Scientist: The target is an HTH araC/xylS-type domain-containing protein from Hyphomicrobiales.

Target sequence: MIEQASAGTSLQAARRLIEANVPEPDLGPEFLCQRLGMSRAKLYRLFEPIGGVGAYIQQRRLTRAYHALTDPAQAHLYVGIIATRCGFGSASVFSRAFRQAFGLSPTDLRATHHHPDADNTNHADDNAFTSMRRQLLGMGAGRG

Starting nanobody, numbered sequentially like the target: EVQLVESGGGLVQAGGSLRLSCVASGITLSNFGMAWYRQPPGNERDWVATINIYNTYYADSVKGRFTVSRDNAKNTLYLQMNSLEPEDTATYYCWDVWRQIWGQGTLVTVSS

Colleague: All structures and binding effects here are computed, not measured, and may be mistaken.

Scientist: The first design gives the binder I27->L in CDR1 and R99->T in CDR3. I27 has no lasting target contact, and R99 grazes the target's A101. What happens?

Colleague: Predicted affinity rises, and this becomes the baseline. L27 still makes no steady contact, but T99 packs against the target's M132. A small, uncharged side chain may suit that nonpolar neighbor, though either mutation could contribute.

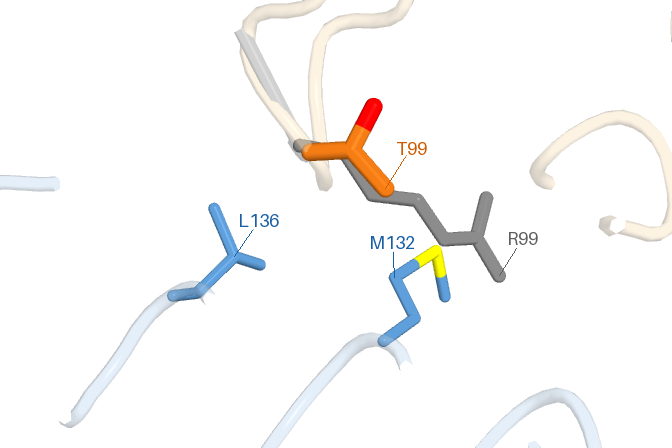
R99->T near target M132 and L136, with the old binder overlaid on the new pose; old side chains are gray, new ones orange and target residues blue. In every panel, a dashed line is a polar contact in that particular model; the discussion ignores those that don't recur across predictions.

Scientist: What about N31->D in CDR1 with Y57->W in CDR2? N31 hydrogen-bonds to the backbone of target Q100, and Y57 lies against target E48, G51 and G52.

Colleague: The calculation strongly disfavors the pair. W57 keeps the same partners, but D31 only brushes target Q100, the binder shifts, and its T50 stops packing against target P49. Aspartate cannot donate a hydrogen bond as asparagine does, which may matter, as may tryptophan's bulk.

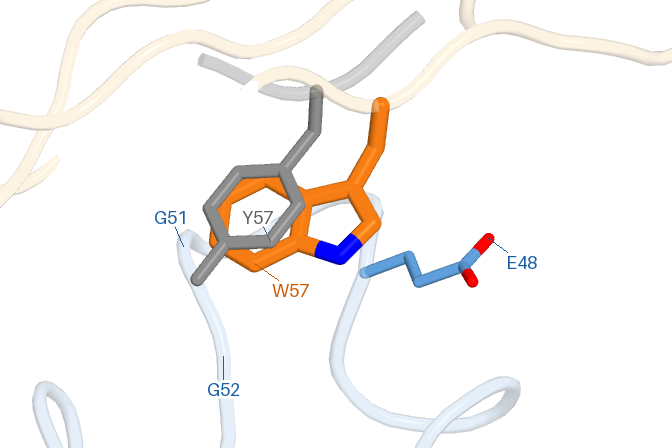
Y57->W beside target E48, G51 and G52.

Scientist: Next come T50->I and I53->V in CDR2. T50 packs against target P49 and hydrogen-bonds to its backbone, while I53 rests on target Q100.

Colleague: The modelled interaction gets much weaker, and no reliable binding arrangement emerges. Isoleucine lacks the hydroxyl for that bond, and valine has less reach than I53. Either could be responsible.

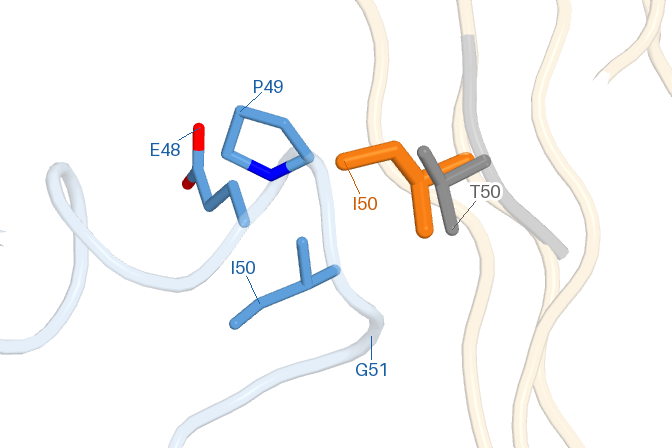
T50->I near target E48, P49, I50 and G51, with the variant overlaid on the earlier pose.

Scientist: And V97->E with W98->F in CDR3? V97 sits against target I50, and W98 against target Q59, F102, M132 and L136.

Colleague: Predicted affinity falls sharply, and the binder's placement becomes uncertain. A charge beside nonpolar I50 is probably costly, and a smaller ring may cover the neighboring patch less well.

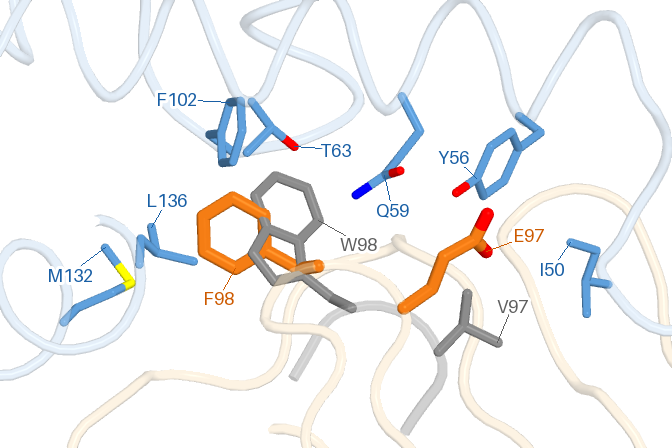
V97->E and W98->F among target I50, Q59, F102, M132 and L136.

Scientist: Take F32->W alone, in CDR1. The phenylalanine touches target Q59, L62 and A101.

Colleague: Predicted affinity is about the same, so the baseline stays. W32 keeps those partners and adds target Q58, while the binder's W98 reaches target M139. The site seems to accept a larger ring without rewarding it.

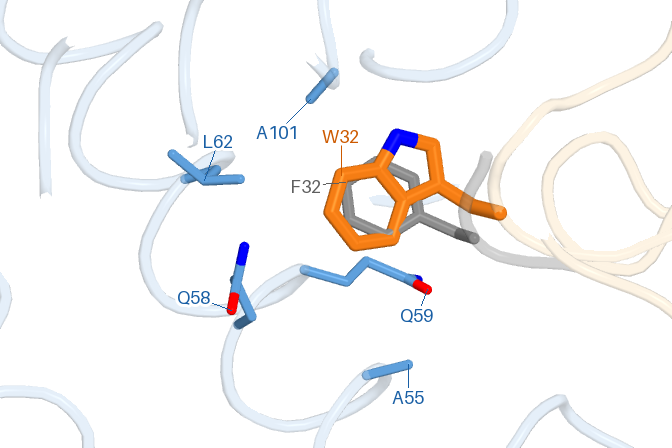
F32->W near target Q58, Q59, L62 and A101.

Scientist: How do Y57->R and the CDR3 mutation Q100->K fare? Y57 covers target E48, G51 and G52, and the binder's Q100 lightly touches target R15.

Colleague: They are disfavored by the calculation. R57 retains the packing and adds a hydrogen bond to the G51 backbone, but K100 puts a positive charge near R15. Target F102 also trades contact with the binder's W98 for F32. Repulsion is a plausible cause, though R57 may share the cost.

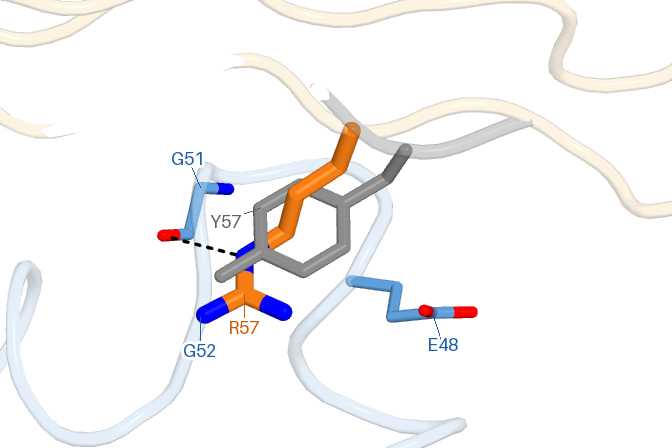
Y57->R beside target E48, G51 and G52.

Scientist: Suppose F32->W comes with Y57->G, replacing the rings that meet target Q59, L62 and A101, and E48, G51 and G52, respectively.

Colleague: The modelled interaction is far weaker, with no dependable placement. Since F32->W alone changes little, Y57->G is the likely cause. Glycine leaves no side chain to cover the target's glycine-rich loop.

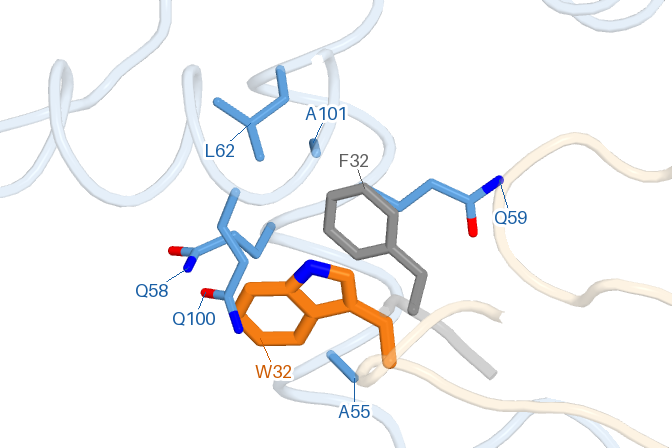
F32->W near target Q58, Q59, L62 and A101.

Scientist: Now T28->F and S30->G in CDR1, where neither original residue holds a steady target contact.

Colleague: The calculation favors this design, and both mutations carry forward. F28 packs against target F102 and M132, while G30 has no stable partner. The binder's F32 also reaches F102, and N31 gains a hydrogen bond to the target's A101 backbone. The new ring probably extends a hydrophobic cluster, although glycine may help the loop adjust.

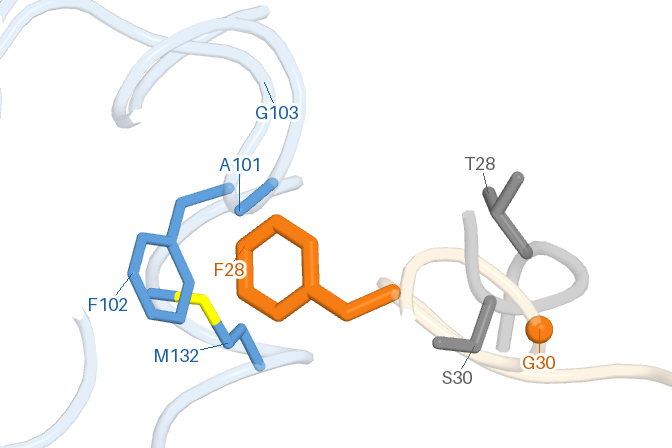
T28->F and S30->G near target A101, F102 and M132, with the old binder overlaid on the new pose.

Scientist: What does Q100->E do by itself? That binder glutamine just grazes target R15.

Colleague: The modelled interaction gets stronger, giving a new baseline. E100 forms a salt bridge with R15, and the binder repositions. Charge pairing likely explains the gain, which also fits the earlier result with lysine here.

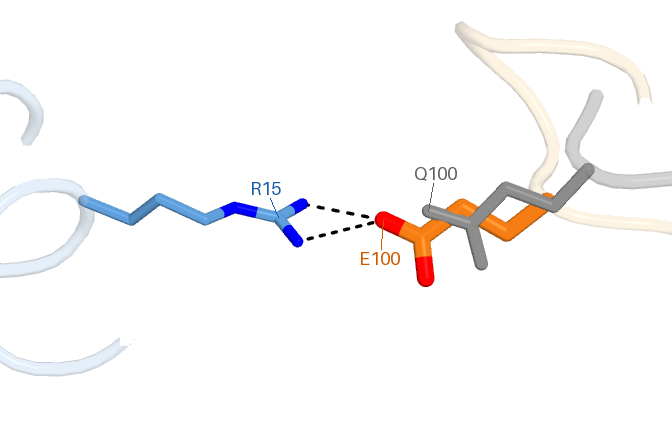
Q100->E beside target R15.

Scientist: Consider F32->P and A35->S in CDR1. F32 nestles among target Q59, L62, A101 and F102, while A35 only skims target P49.

Colleague: There is a large drop in predicted affinity. S35 hydrogen-bonds to the P49 backbone, but P32 retains only a faint touch on Q59. The binder moves, bringing W98 onto target L62 and A101, while N31 and Y54 lose their hydrogen bonds and Y57 leaves target G52. Proline probably fills the site poorly and may distort the loop.

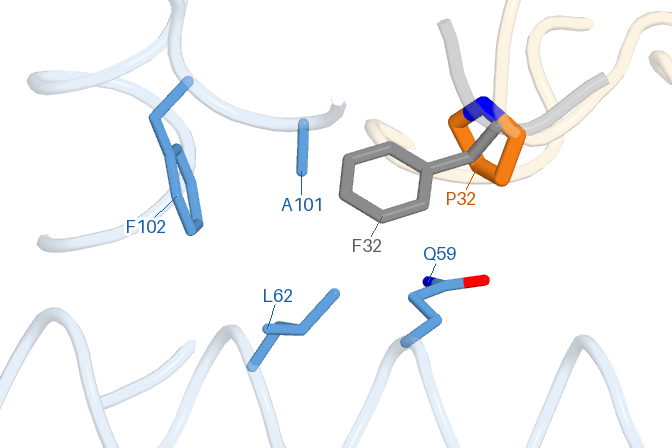
F32->P near target Q59, L62, A101 and F102.

Scientist: And Y54->F in CDR2 with E100->Q? Y54 packs on target A55 and hydrogen-bonds to target Q58, and E100 pairs with target R15.

Colleague: Predicted affinity falls. In a shifted complex, F54 only brushes the target's Q100, and the binder's Q100 only brushes R15. Undoing the salt bridge could explain the decline, so the value of the tyrosine hydroxyl remains uncertain.

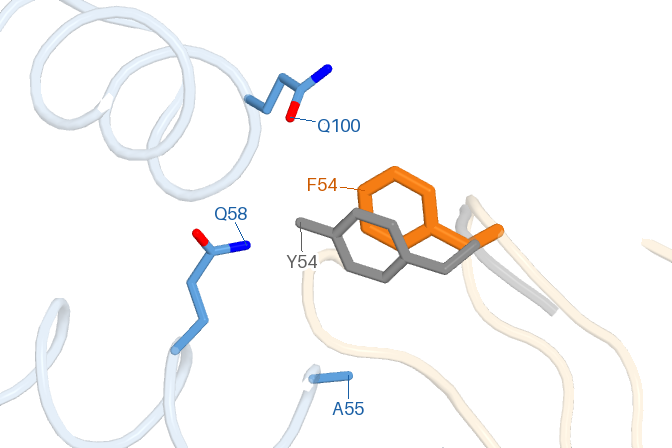
Y54->F near target A55, Q58 and Q100.

Scientist: Then F28->I with W98->T. In this baseline, F28 meets target Y66 and F102. W98 lies against target Q59, F129 and R133 and hydrogen-bonds to T63.

Colleague: This is heavily disfavored by the calculation. I28 finds no steady partner, and T98 hardly reaches Q59. As the binder shifts, Y54 loses its bond to target Q58, and N31 switches from the target's A101 backbone to its Q100 backbone. Branched side chains seem unable to replace both broad rings.

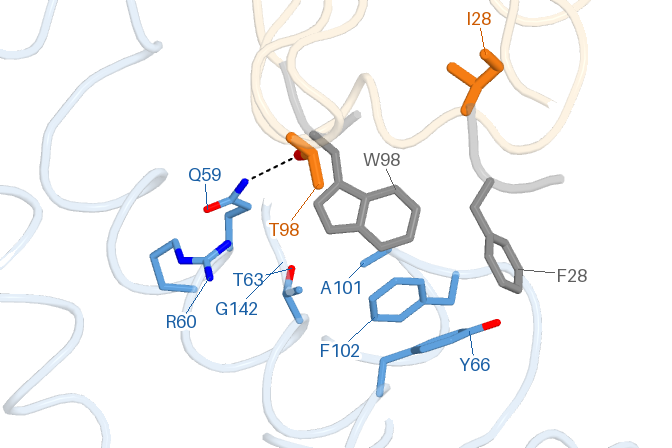
W98->T and F28->I near target Q59, T63, Y66 and F102.

Scientist: What about Y58->K in CDR2, where the tyrosine makes glancing contact with target E48?

Colleague: The modelled interaction is essentially unchanged, and Y58 stays. K58 forms no lasting contact despite E48's opposite charge, suggesting that this position is peripheral.

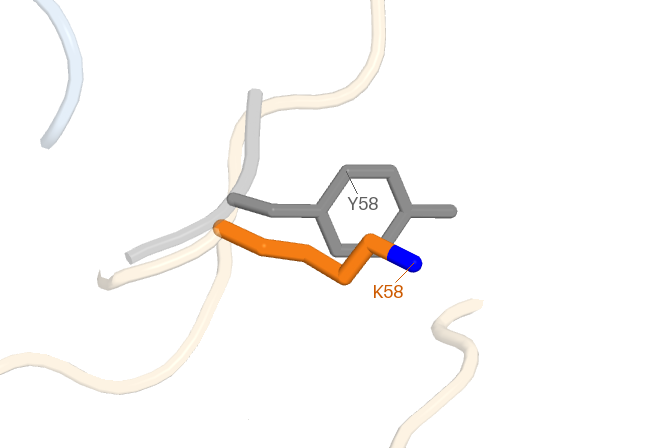
Y58->K, with no target residue close enough to be drawn.

Scientist: How about V97->S alone, at the contact with target I50?

Colleague: Predicted affinity drops steeply. S97 hydrogen-bonds to target Q59 through both its side chain and backbone, but no longer packs on I50. The binder shifts, W98 merely packs against target T63 instead of bonding to it, and N31 bonds to the target's Q100 backbone. The new polar contacts apparently cannot replace hydrophobic packing here.

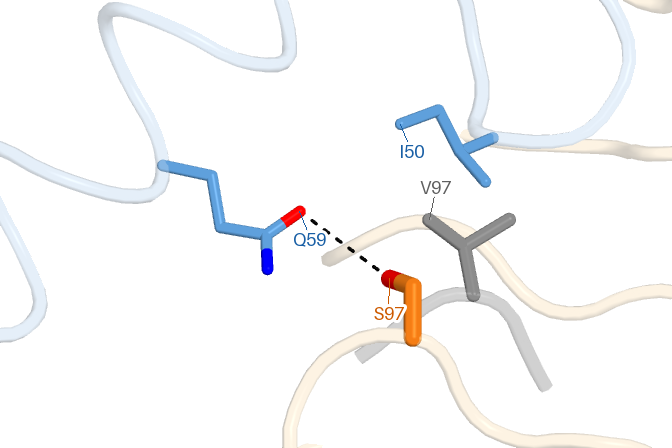
V97->S near target I50 and Q59.

Scientist: Next, G26->W and F32->N in CDR1. G26 has no steady partner, while F32 contacts target Q59, L62, A101 and F102.

Colleague: The modelled interaction weakens. W26 reaches target A128, but N32 only grazes target A101 and M132. With the binder displaced, W98 gains target A101 and T99 gains target Q135, while N31 and W98 lose their hydrogen bonds to A101 and T63. As with proline, losing the aromatic ring at 32 is the likely cost.

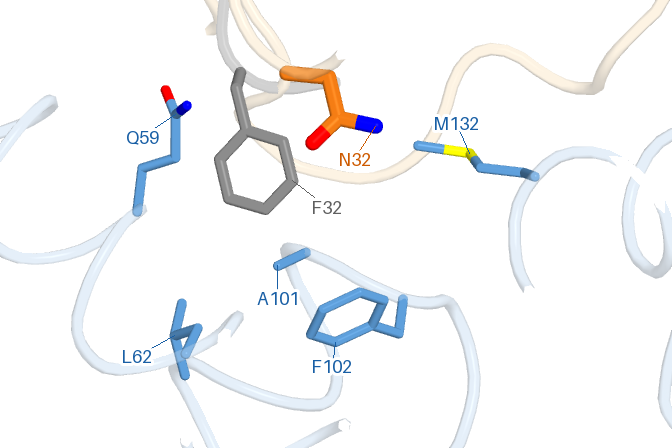
F32->N near target Q59, L62, A101 and F102.

Scientist: What if F28->T and E100->Q restore the starting residues at the contacts with target Y66 and F102, and with R15?

Colleague: The calculation disfavors that by a wide margin. T28 has no stable contact, and the binder's Q100 scarcely touches R15. The binder moves, and N31, Y54 and W98 lose their hydrogen bonds. The fall exceeds that of the other design carrying E100->Q, which suggests that F28 matters too.

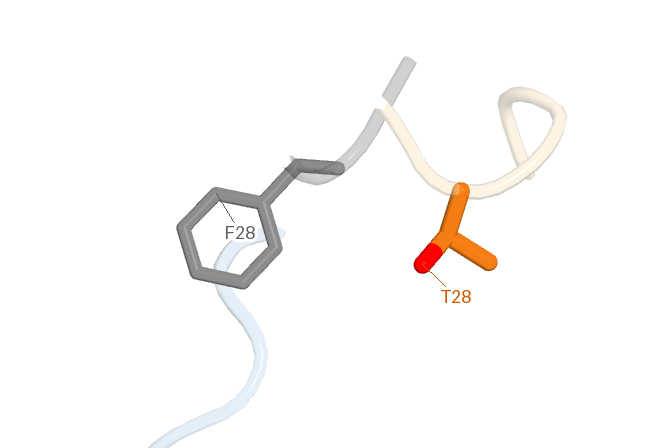
F28->T, with the old binder overlaid on the new pose and no target residue close enough to be drawn.

Scientist: And L27->K with Y58->L? L27 lacks a steady contact, and Y58 skims target E48.

Colleague: Predicted affinity holds roughly level, so the baseline stands. The binder shifts, K27 brushes target Y66, and L58 has no lasting partner. Both positions appear tolerant, probably because neither supplies much of the interface.

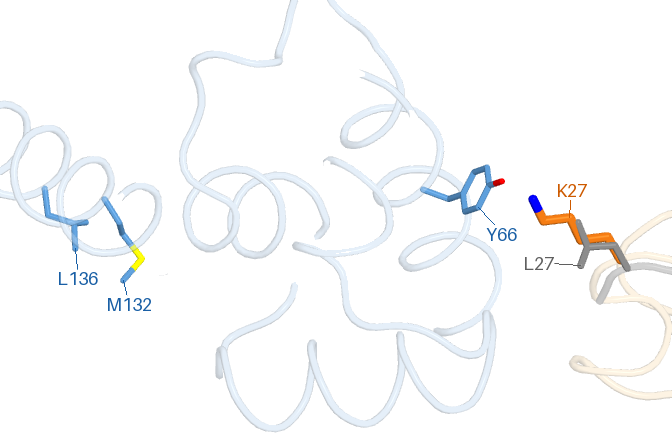
L27->K near target Y66, M132 and L136.

Scientist: Which design comes out best overall?

Colleague: The one carrying I27->L, T28->F, S30->G, R99->T and Q100->E. Its predicted affinity is far above the start's, and its interface is modelled with confidence.

Its sequence is: EVQLVESGGGLVQAGGSLRLSCVASGLFLGNFGMAWYRQPPGNERDWVATINIYNTYYADSVKGRFTVSRDNAKNTLYLQMNSLEPEDTATYYCWDVWTEIWGQGTLVTVSS

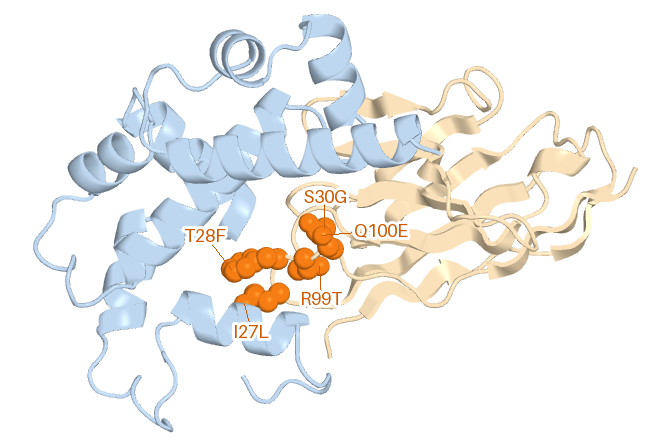
The whole final complex, with the target pale blue, the binder pale orange and the side chains that differ from the start as orange spheres.

Scientist: So what does this target want from a binder?

Colleague: The predictions favor aromatic side chains against its helices: F28 by target Y66 and F102, phenylalanine or tryptophan at 32 by L62 and A101, and W98 by Q59, T63, F129 and R133. They also favor a negative charge at binder position 100, opposite target R15, and nonpolar valine at 97, against target I50.

The rest of the target's E48 to G52 stretch is held by the binder's Y57, T50 and N52, along with W47 and W95, while N31 and Y54 hydrogen-bond to target A101 and Q58. These are sensible to keep, though none is tested in isolation. Binder positions 27 and 58 look freer to vary.

The calculations argue against polar residues at 97, a positive charge at 100, and stripping the rings from 28, 32, 57 or 98, with much of that evidence coming from paired mutations. Above all, they discourage trading hydrophobic packing for extra hydrogen bonds.